The surface that this nanobody covers on its target, a DUF2441 domain-containing protein from Bacillus, combines the face of a helix with neighbouring loops. It offers a mixture of hydrophobic side chains, charged groups and exposed backbone. All structures and outcomes described here are computed, and none comes from a binding experiment.

Target sequence: MDKIYHIRNTAIHNEMKQGEIIQCGQELNPFMAPYYKDDMYFSSNQAHLIRLLGYYWHFARETAFEEVRKESFPSLPSRHKCLFATSEEGLRYWIEEFNHPKYQVAEIQVAGEVFKGDASFVNGQGLSLNTVKQKAERYWNGESLDNSKIEYLIDGEVQIVKILNEKDIKQLLKLN

Starting nanobody: EVQLVESGGGLVQAGGSLRLSCVASGIPIGGFEMAWYRQPPGNERDWVATIIGSGLNYADSVKGRFTVSRDNAKNTLYLQMNSLEPEDTATYYCWDAEAKIWGQGTLVTVSS

Computed backbone of the complex, before any changes:
């Protein structure tokens, strides 16, 4: 069975511990929580407005993906509440893409619902709602285009099996 | 031109306080993930504190002594440093996580 890894931003979250059990899928995850809970500062400054457009575009896209899930794939984990993980093949891409200033990587085991999605579909800016929903349909159908961009959406119980140290991470990234 | 410029560093006695500022130009910071880092002499750059929206997080070594805040109207990030110790001696850097931009740094020296 292929190993599954979770990458945690430890600049804003507590460090994981080996043997720790995490429940996910009932509360908003850290990726989505700011969109629901925090008002953004508004300014008429052009550069500020441009940056805000990108921020709220990400939210609109995630909302459209959730609408498609609710309507056509309701048994699958929500991107708004899941824990995200990846495969060994996806680890390099996601570490680099997140570029967290402080992070941990943990090997995990799951007791719950797991969906394997391809984040290649979760891309683009300035797309029409119809285009975004078409991409969401392909995503939720489990289409696969790029194994390096695999993400697992987890709803349930997660056990931290092993916290990877720097040597472990470096070795895994060299093998890929 | 996009810049983050830190200021407020200097020499201070142990037990003292300093307030650092990071003024952003050409890039708005209000609501976005910003952080403070520090680089002690001869060492690697270490994370100090992060602010994103209403969320605040601190390295264990500075909890209770340092406070990060932001004035959105002035496009400025602050680090209030209290109860300073010689181990806090470092160059302090401001970081915008999304834009991946560092400031130039401001030196803080804490004398025993």

Numbering runs sequentially along each chain and follows no antibody scheme. Target residues are labelled as such, and all others belong to the binder.

In the starting model, Ile27, Pro28 and Phe32 of CDR1 gather around target Arg51, which also forms salt bridges with Asp96 and Glu98 of CDR3. In CDR2, Thr50 and Asn57 rest against target Ile12, and Ser54 hydrogen-bonds to target Asp38. The framework takes part too, with Tyr37 against target Pro101, Trp47 against target Ala11 and Lys102, and Asn72 against target Tyr41. Each trial modifies the best design so far, called the baseline, and is judged against it.

Trial 1 changes Asp96 to Gln and Ala97 to Gly in CDR3, and the pair is predicted to be strongly helpful. Position 96 gives up its salt bridge with target Arg51, while position 97 has no lasting target contact before or after. Elsewhere, Ile52 takes over from Thr50 against target Ile12, and Asn57 and Lys100 gain hydrogen bonds to the backbone of target Ile12 and Phe98, respectively. Pro28 loses its contact with target Ala47 and its backbone hydrogen bond to target Arg51. The binder may settle differently with a more flexible, less acidic CDR3, but neither replacement can be credited alone. Both enter the baseline.

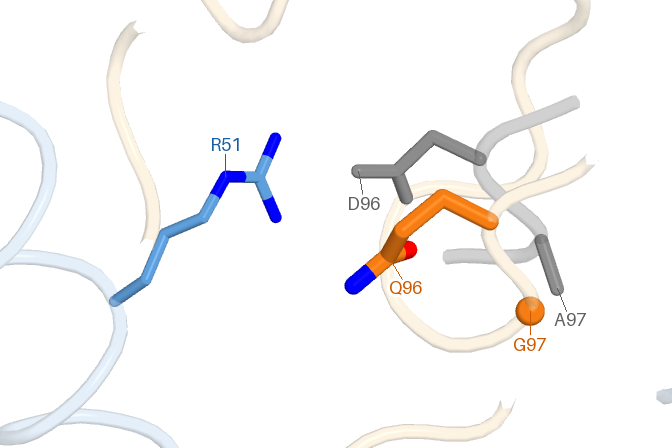
Asp96 to Gln and Ala97 to Gly near target Arg51, with old side chains in gray, new ones in orange and target residues in blue. Here and below, any dashes link polar atoms that lie close in one sampled model; a bond that most other predictions lack is treated as absent in the text.

Trial 2, Phe32 to Leu in CDR1, is predicted to be very harmful. The phenylalanine ring lies against target Met40 and Tyr55, whereas the leucine variant cannot be placed reliably on the target. Leucine is also hydrophobic, so this patch probably needs the reach or flat face of the ring. Phe32 stays.

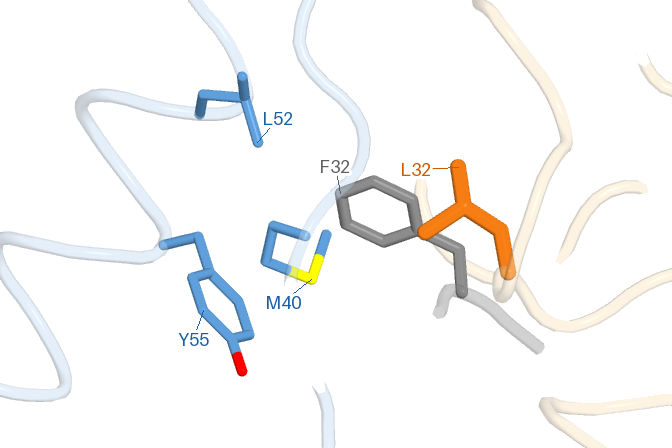
Phe32 to Leu, with target Met40, Leu52 and Tyr55.

In trial 3, changing Lys100 to Tyr in CDR3 is predicted to be severely harmful. Lysine lies along target Asn99 and hydrogen-bonds to the backbone of target Phe98, but with tyrosine the binding arrangement is uncertain. A rigid ring may be unable to follow this loop as a slender, flexible chain does. The replacement is dropped.

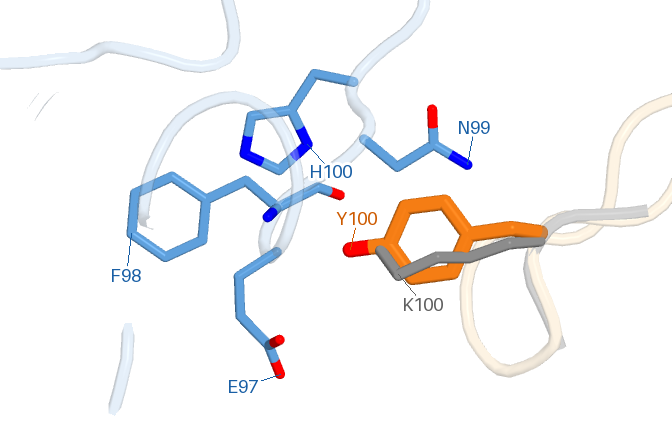
Lys100 to Tyr, overlaid on the baseline pose, with target Glu97, Phe98, Asn99 and His100.

Trial 4 changes Gly26 to Ile in CDR1 and is predicted to be harmless, leaving the design about level with the baseline. Glycine only grazes target Asn45, Ala47, His48 and Arg51, and isoleucine brushes the same residues except the arginine. The added bulk appears to sit at the rim without becoming buried, and it is not carried forward.

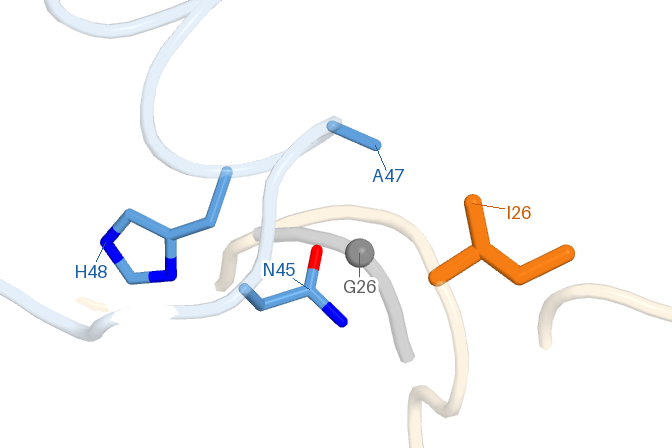
Gly26 to Ile, with target Asn45, Ala47 and His48.

Trial 5 combines Pro28 to Met with Gly31 to Asp in CDR1, and is predicted to be very harmful. In the baseline, Pro28 leans on target His48 and Gly31 skims target Met40. The variant gives no dependable model of the complex. Proline and glycine both influence loop shape, so either loss could disturb CDR1, and neither replacement is kept.

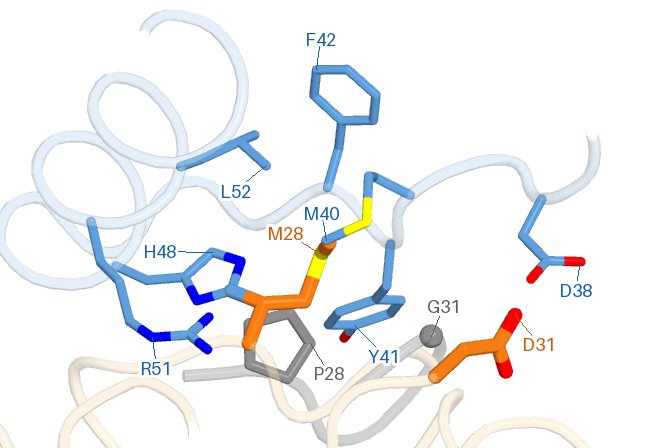
Pro28 to Met and Gly31 to Asp, with target residues including Asp38, Met40, His48 and Arg51.

In trial 6, Trp95 to Ala at the base of CDR3 is predicted to be strongly harmful. Tryptophan sits against target Pro101, a favourable pairing of an aromatic face with a proline ring. The alanine variant has no clear placement, plausibly because a methyl group leaves that space empty. The baseline stands.

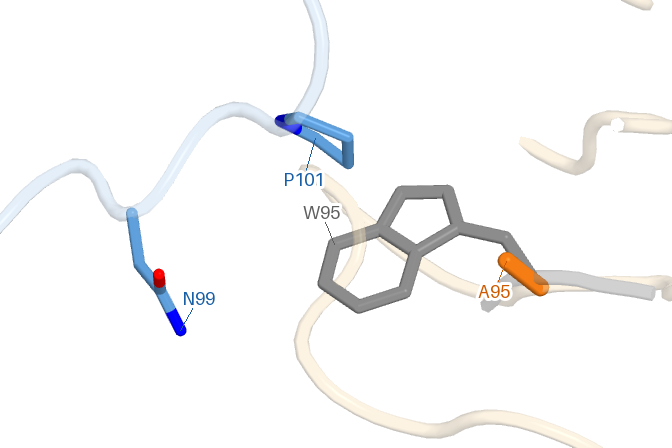
Trp95 to Ala, overlaid on the baseline pose, with target Asn99 and Pro101.

Trial 7 pairs Gly30 to Ser in CDR1 with Trp95 to Arg, a combination predicted to be very harmful. Gly30 lightly touches target Met40 and Tyr41, and Trp95 covers target Pro101, but the variant's contacts cannot be assigned. Losing the tryptophan could account for the result, so the effect of serine remains unknown. Both are discarded.

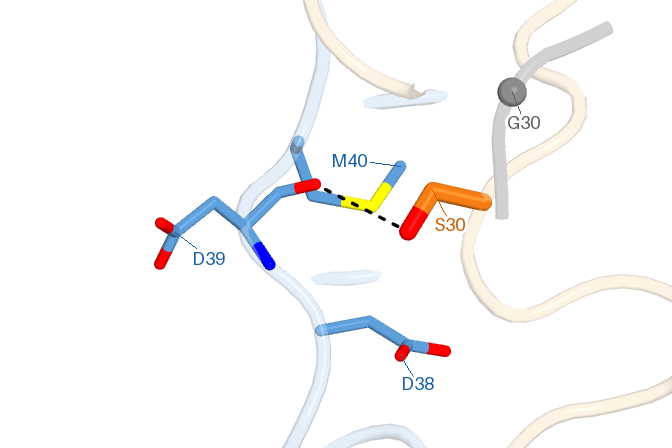
Gly30 to Ser, with target Asp38, Asp39 and Met40.

Phe32 to Met and Lys100 to Phe, made together in trial 8, are predicted to be severely harmful. They remove both the ring against target Met40 and Tyr55 and the lysine beside target Phe98 and Asn99, and no trustworthy arrangement emerges. This agrees with the earlier single replacements at these positions, although the share of each is unresolved. Neither is retained.

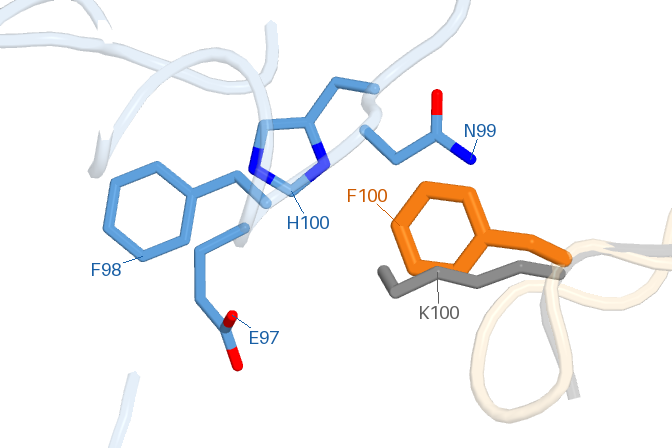
Lys100 to Phe, overlaid on the baseline pose, with target Glu97, Phe98, Asn99 and His100.

Trial 9, Trp95 to Ser, is predicted to be strongly harmful and is set aside. The binder's position again becomes uncertain. A small polar side chain presumably offers target Pro101 little of the surface that the indole ring provides.

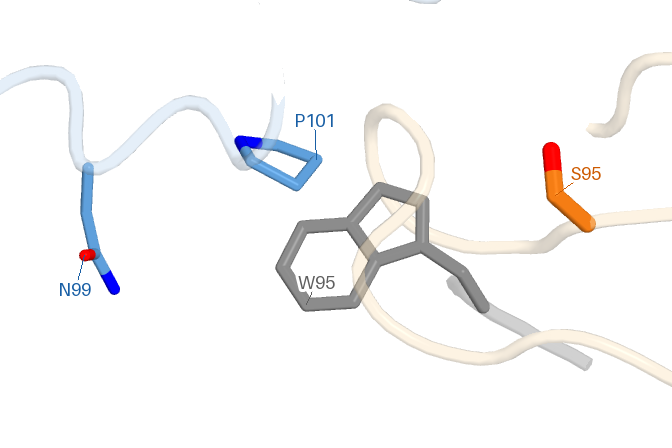
Trp95 to Ser, with target Asn99 and Pro101.

Trial 10 changes Trp95 to Val and is also predicted to be very harmful. Valine is hydrophobic, yet the contact with target Pro101 gives way to an unresolved complex here as well. Taken with alanine, serine and arginine, this suggests a need for a broad aromatic surface, whether to meet the proline or to support CDR3. Trp95 remains.

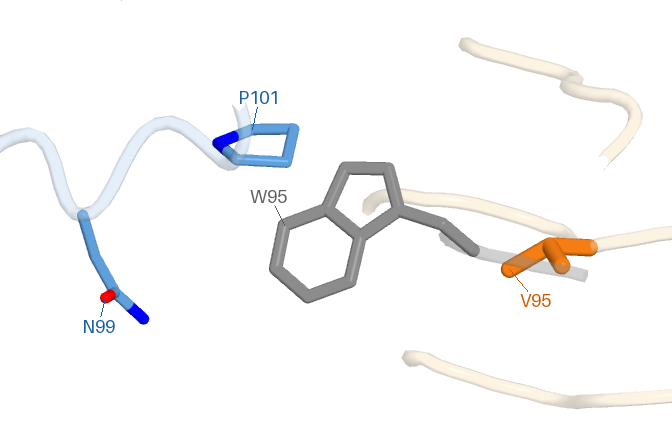
Trp95 to Val, with target Asn99 and Pro101.

In trial 11, Glu33 to Thr in CDR1 and Ile52 to Met in CDR2 are jointly predicted to be severely harmful. Both original residues touch target Ile12, and Glu33 also hydrogen-bonds to target Asn9. The variant cannot be positioned with confidence. Threonine may be too short to reach the asparagine, but the methionine could contribute too, and both are dropped.

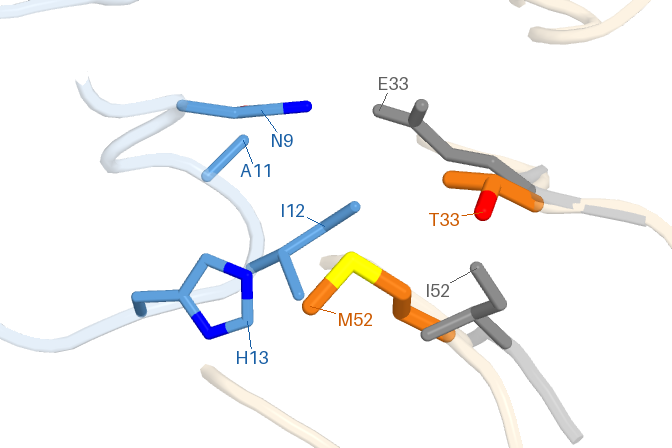
Glu33 to Thr and Ile52 to Met, overlaid on the baseline pose, with target Asn9, Ala11, Ile12 and His13.

Trial 12, Phe32 to Ser, is predicted to be very harmful. Serine has little nonpolar surface to offer target Met40 and Tyr55, and the model finds no convincing fit. As with leucine, the missing ring is the likely cause, and the baseline is unchanged.

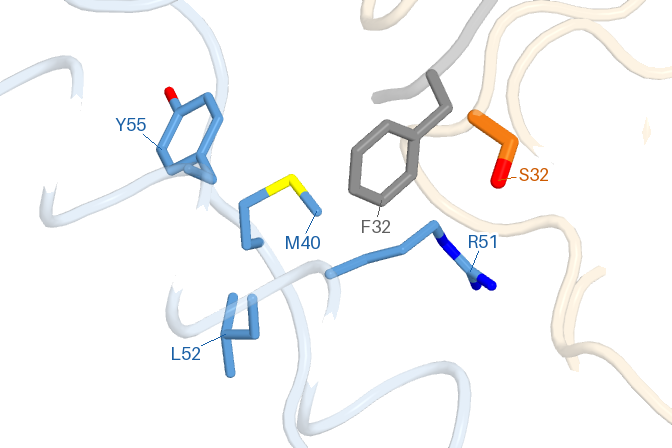
Phe32 to Ser, with target Met40, Arg51, Leu52 and Tyr55.

Changing Glu33 to Arg in trial 13 is predicted to be strongly harmful. Glutamate accepts a hydrogen bond from target Asn9 while resting on target Ile12, whereas the arginine variant has no well-defined contacts. Arginine is longer, oppositely charged and a hydrogen-bond donor, so it probably cannot fill the same role. Glu33 is kept.

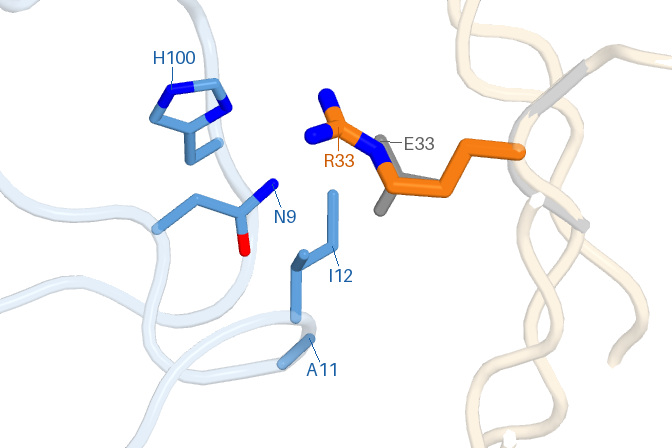
Glu33 to Arg, overlaid on the baseline pose, with target Asn9, Ala11, Ile12 and His100.

Trial 14 joins Gly30 to Pro with Asn57 to Asp in CDR2, and is predicted to be very harmful. Gly30 skirts target Met40 and Tyr41, while Asn57 touches target Ile12 and hydrogen-bonds to its backbone. The variant's placement is unreliable. Proline could strain CDR1, or aspartate could lack a needed hydrogen-bond donor, and the trial does not separate these possibilities. Neither replacement goes forward.

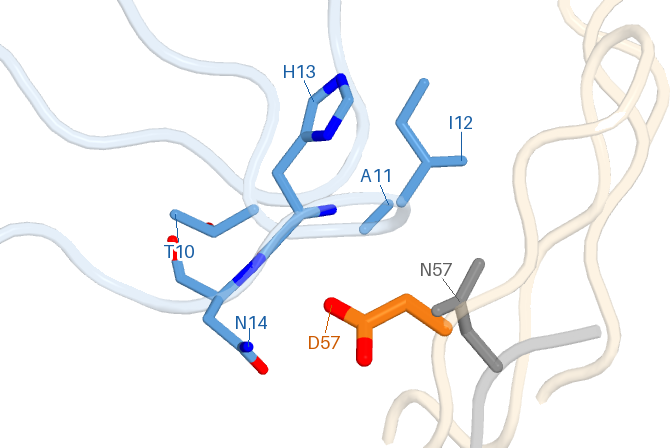
Asn57 to Asp, with target Thr10 through Asn14.

In trial 15, Gly30 to Glu is predicted to be strongly harmful. Glutamate keeps a glancing contact with target Tyr41 but not with target Met40, and Glu98 loses its salt bridge with target Arg51. The small local change does not explain so large an effect, though a shift in loop shape or charge balance might. Gly30 stays.

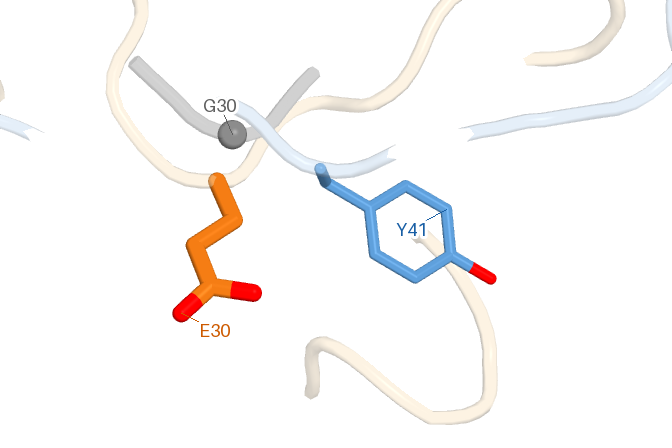
Gly30 to Glu, with target Tyr41.

Trial 16, Ile52 to Tyr, is predicted to be helpful. Tyrosine preserves the contact with target Ile12 and also reaches target Pro34, while Asn57 loses its packing and hydrogen bond with target Ile12. The wider coverage from an aromatic ring against proline plausibly outweighs that loss. The replacement joins the baseline.

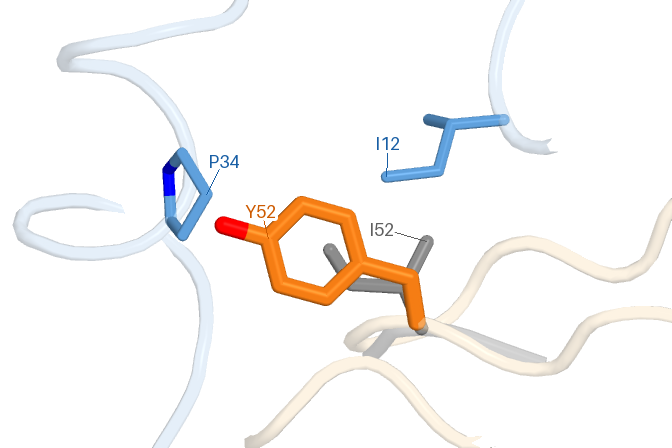
Ile52 to Tyr, with target Ile12 and Pro34.

The best design overall carries Ile52 to Tyr, Asp96 to Gln and Ala97 to Gly. It is predicted to be far better than the starting nanobody, and its interface is modelled with moderate confidence.

Final nanobody: EVQLVESGGGLVQAGGSLRLSCVASGIPIGGFEMAWYRQPPGNERDWVATIYGSGLNYADSVKGRFTVSRDNAKNTLYLQMNSLEPEDTATYYCWQGEAKIWGQGTLVTVSS

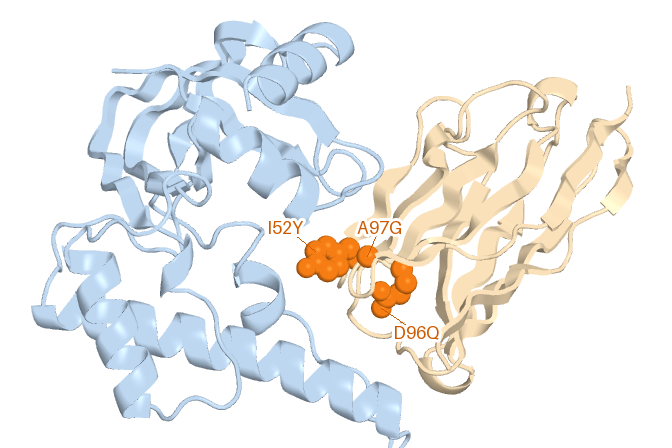
The whole final complex, with the target in pale blue, the binder in pale orange and the side chains that differ from the start as orange spheres.

Against this target, the predictions favor aromatic side chains on separate nonpolar patches: Phe32 on target Met40, Leu52 and Tyr55; Tyr52 on target Ile12 and Pro34; and Trp95, alongside Tyr37 and Trp102, on target Pro101. They also favor polar residues that reach particular partners, namely Glu33 for target Asn9 and a flexible Lys100 for the backbone of target Phe98. Thr50 and Asn57 hydrogen-bond to the backbone of target Ala11 in the final model, though neither is tested alone. Gln96 and Gly97 are preferred as a pair, even at the cost of a salt bridge.

The predictions argue against smaller, nonaromatic residues at positions 32 and 95, an aromatic ring at 100, arginine at 33 and glutamate at 30, and against combining methionine at 28 with aspartate at 31. Added bulk brings no clear gain at position 26, where it only brushes the target, but is favored as tyrosine at position 52, where it keeps an existing contact and extends to a neighbouring one.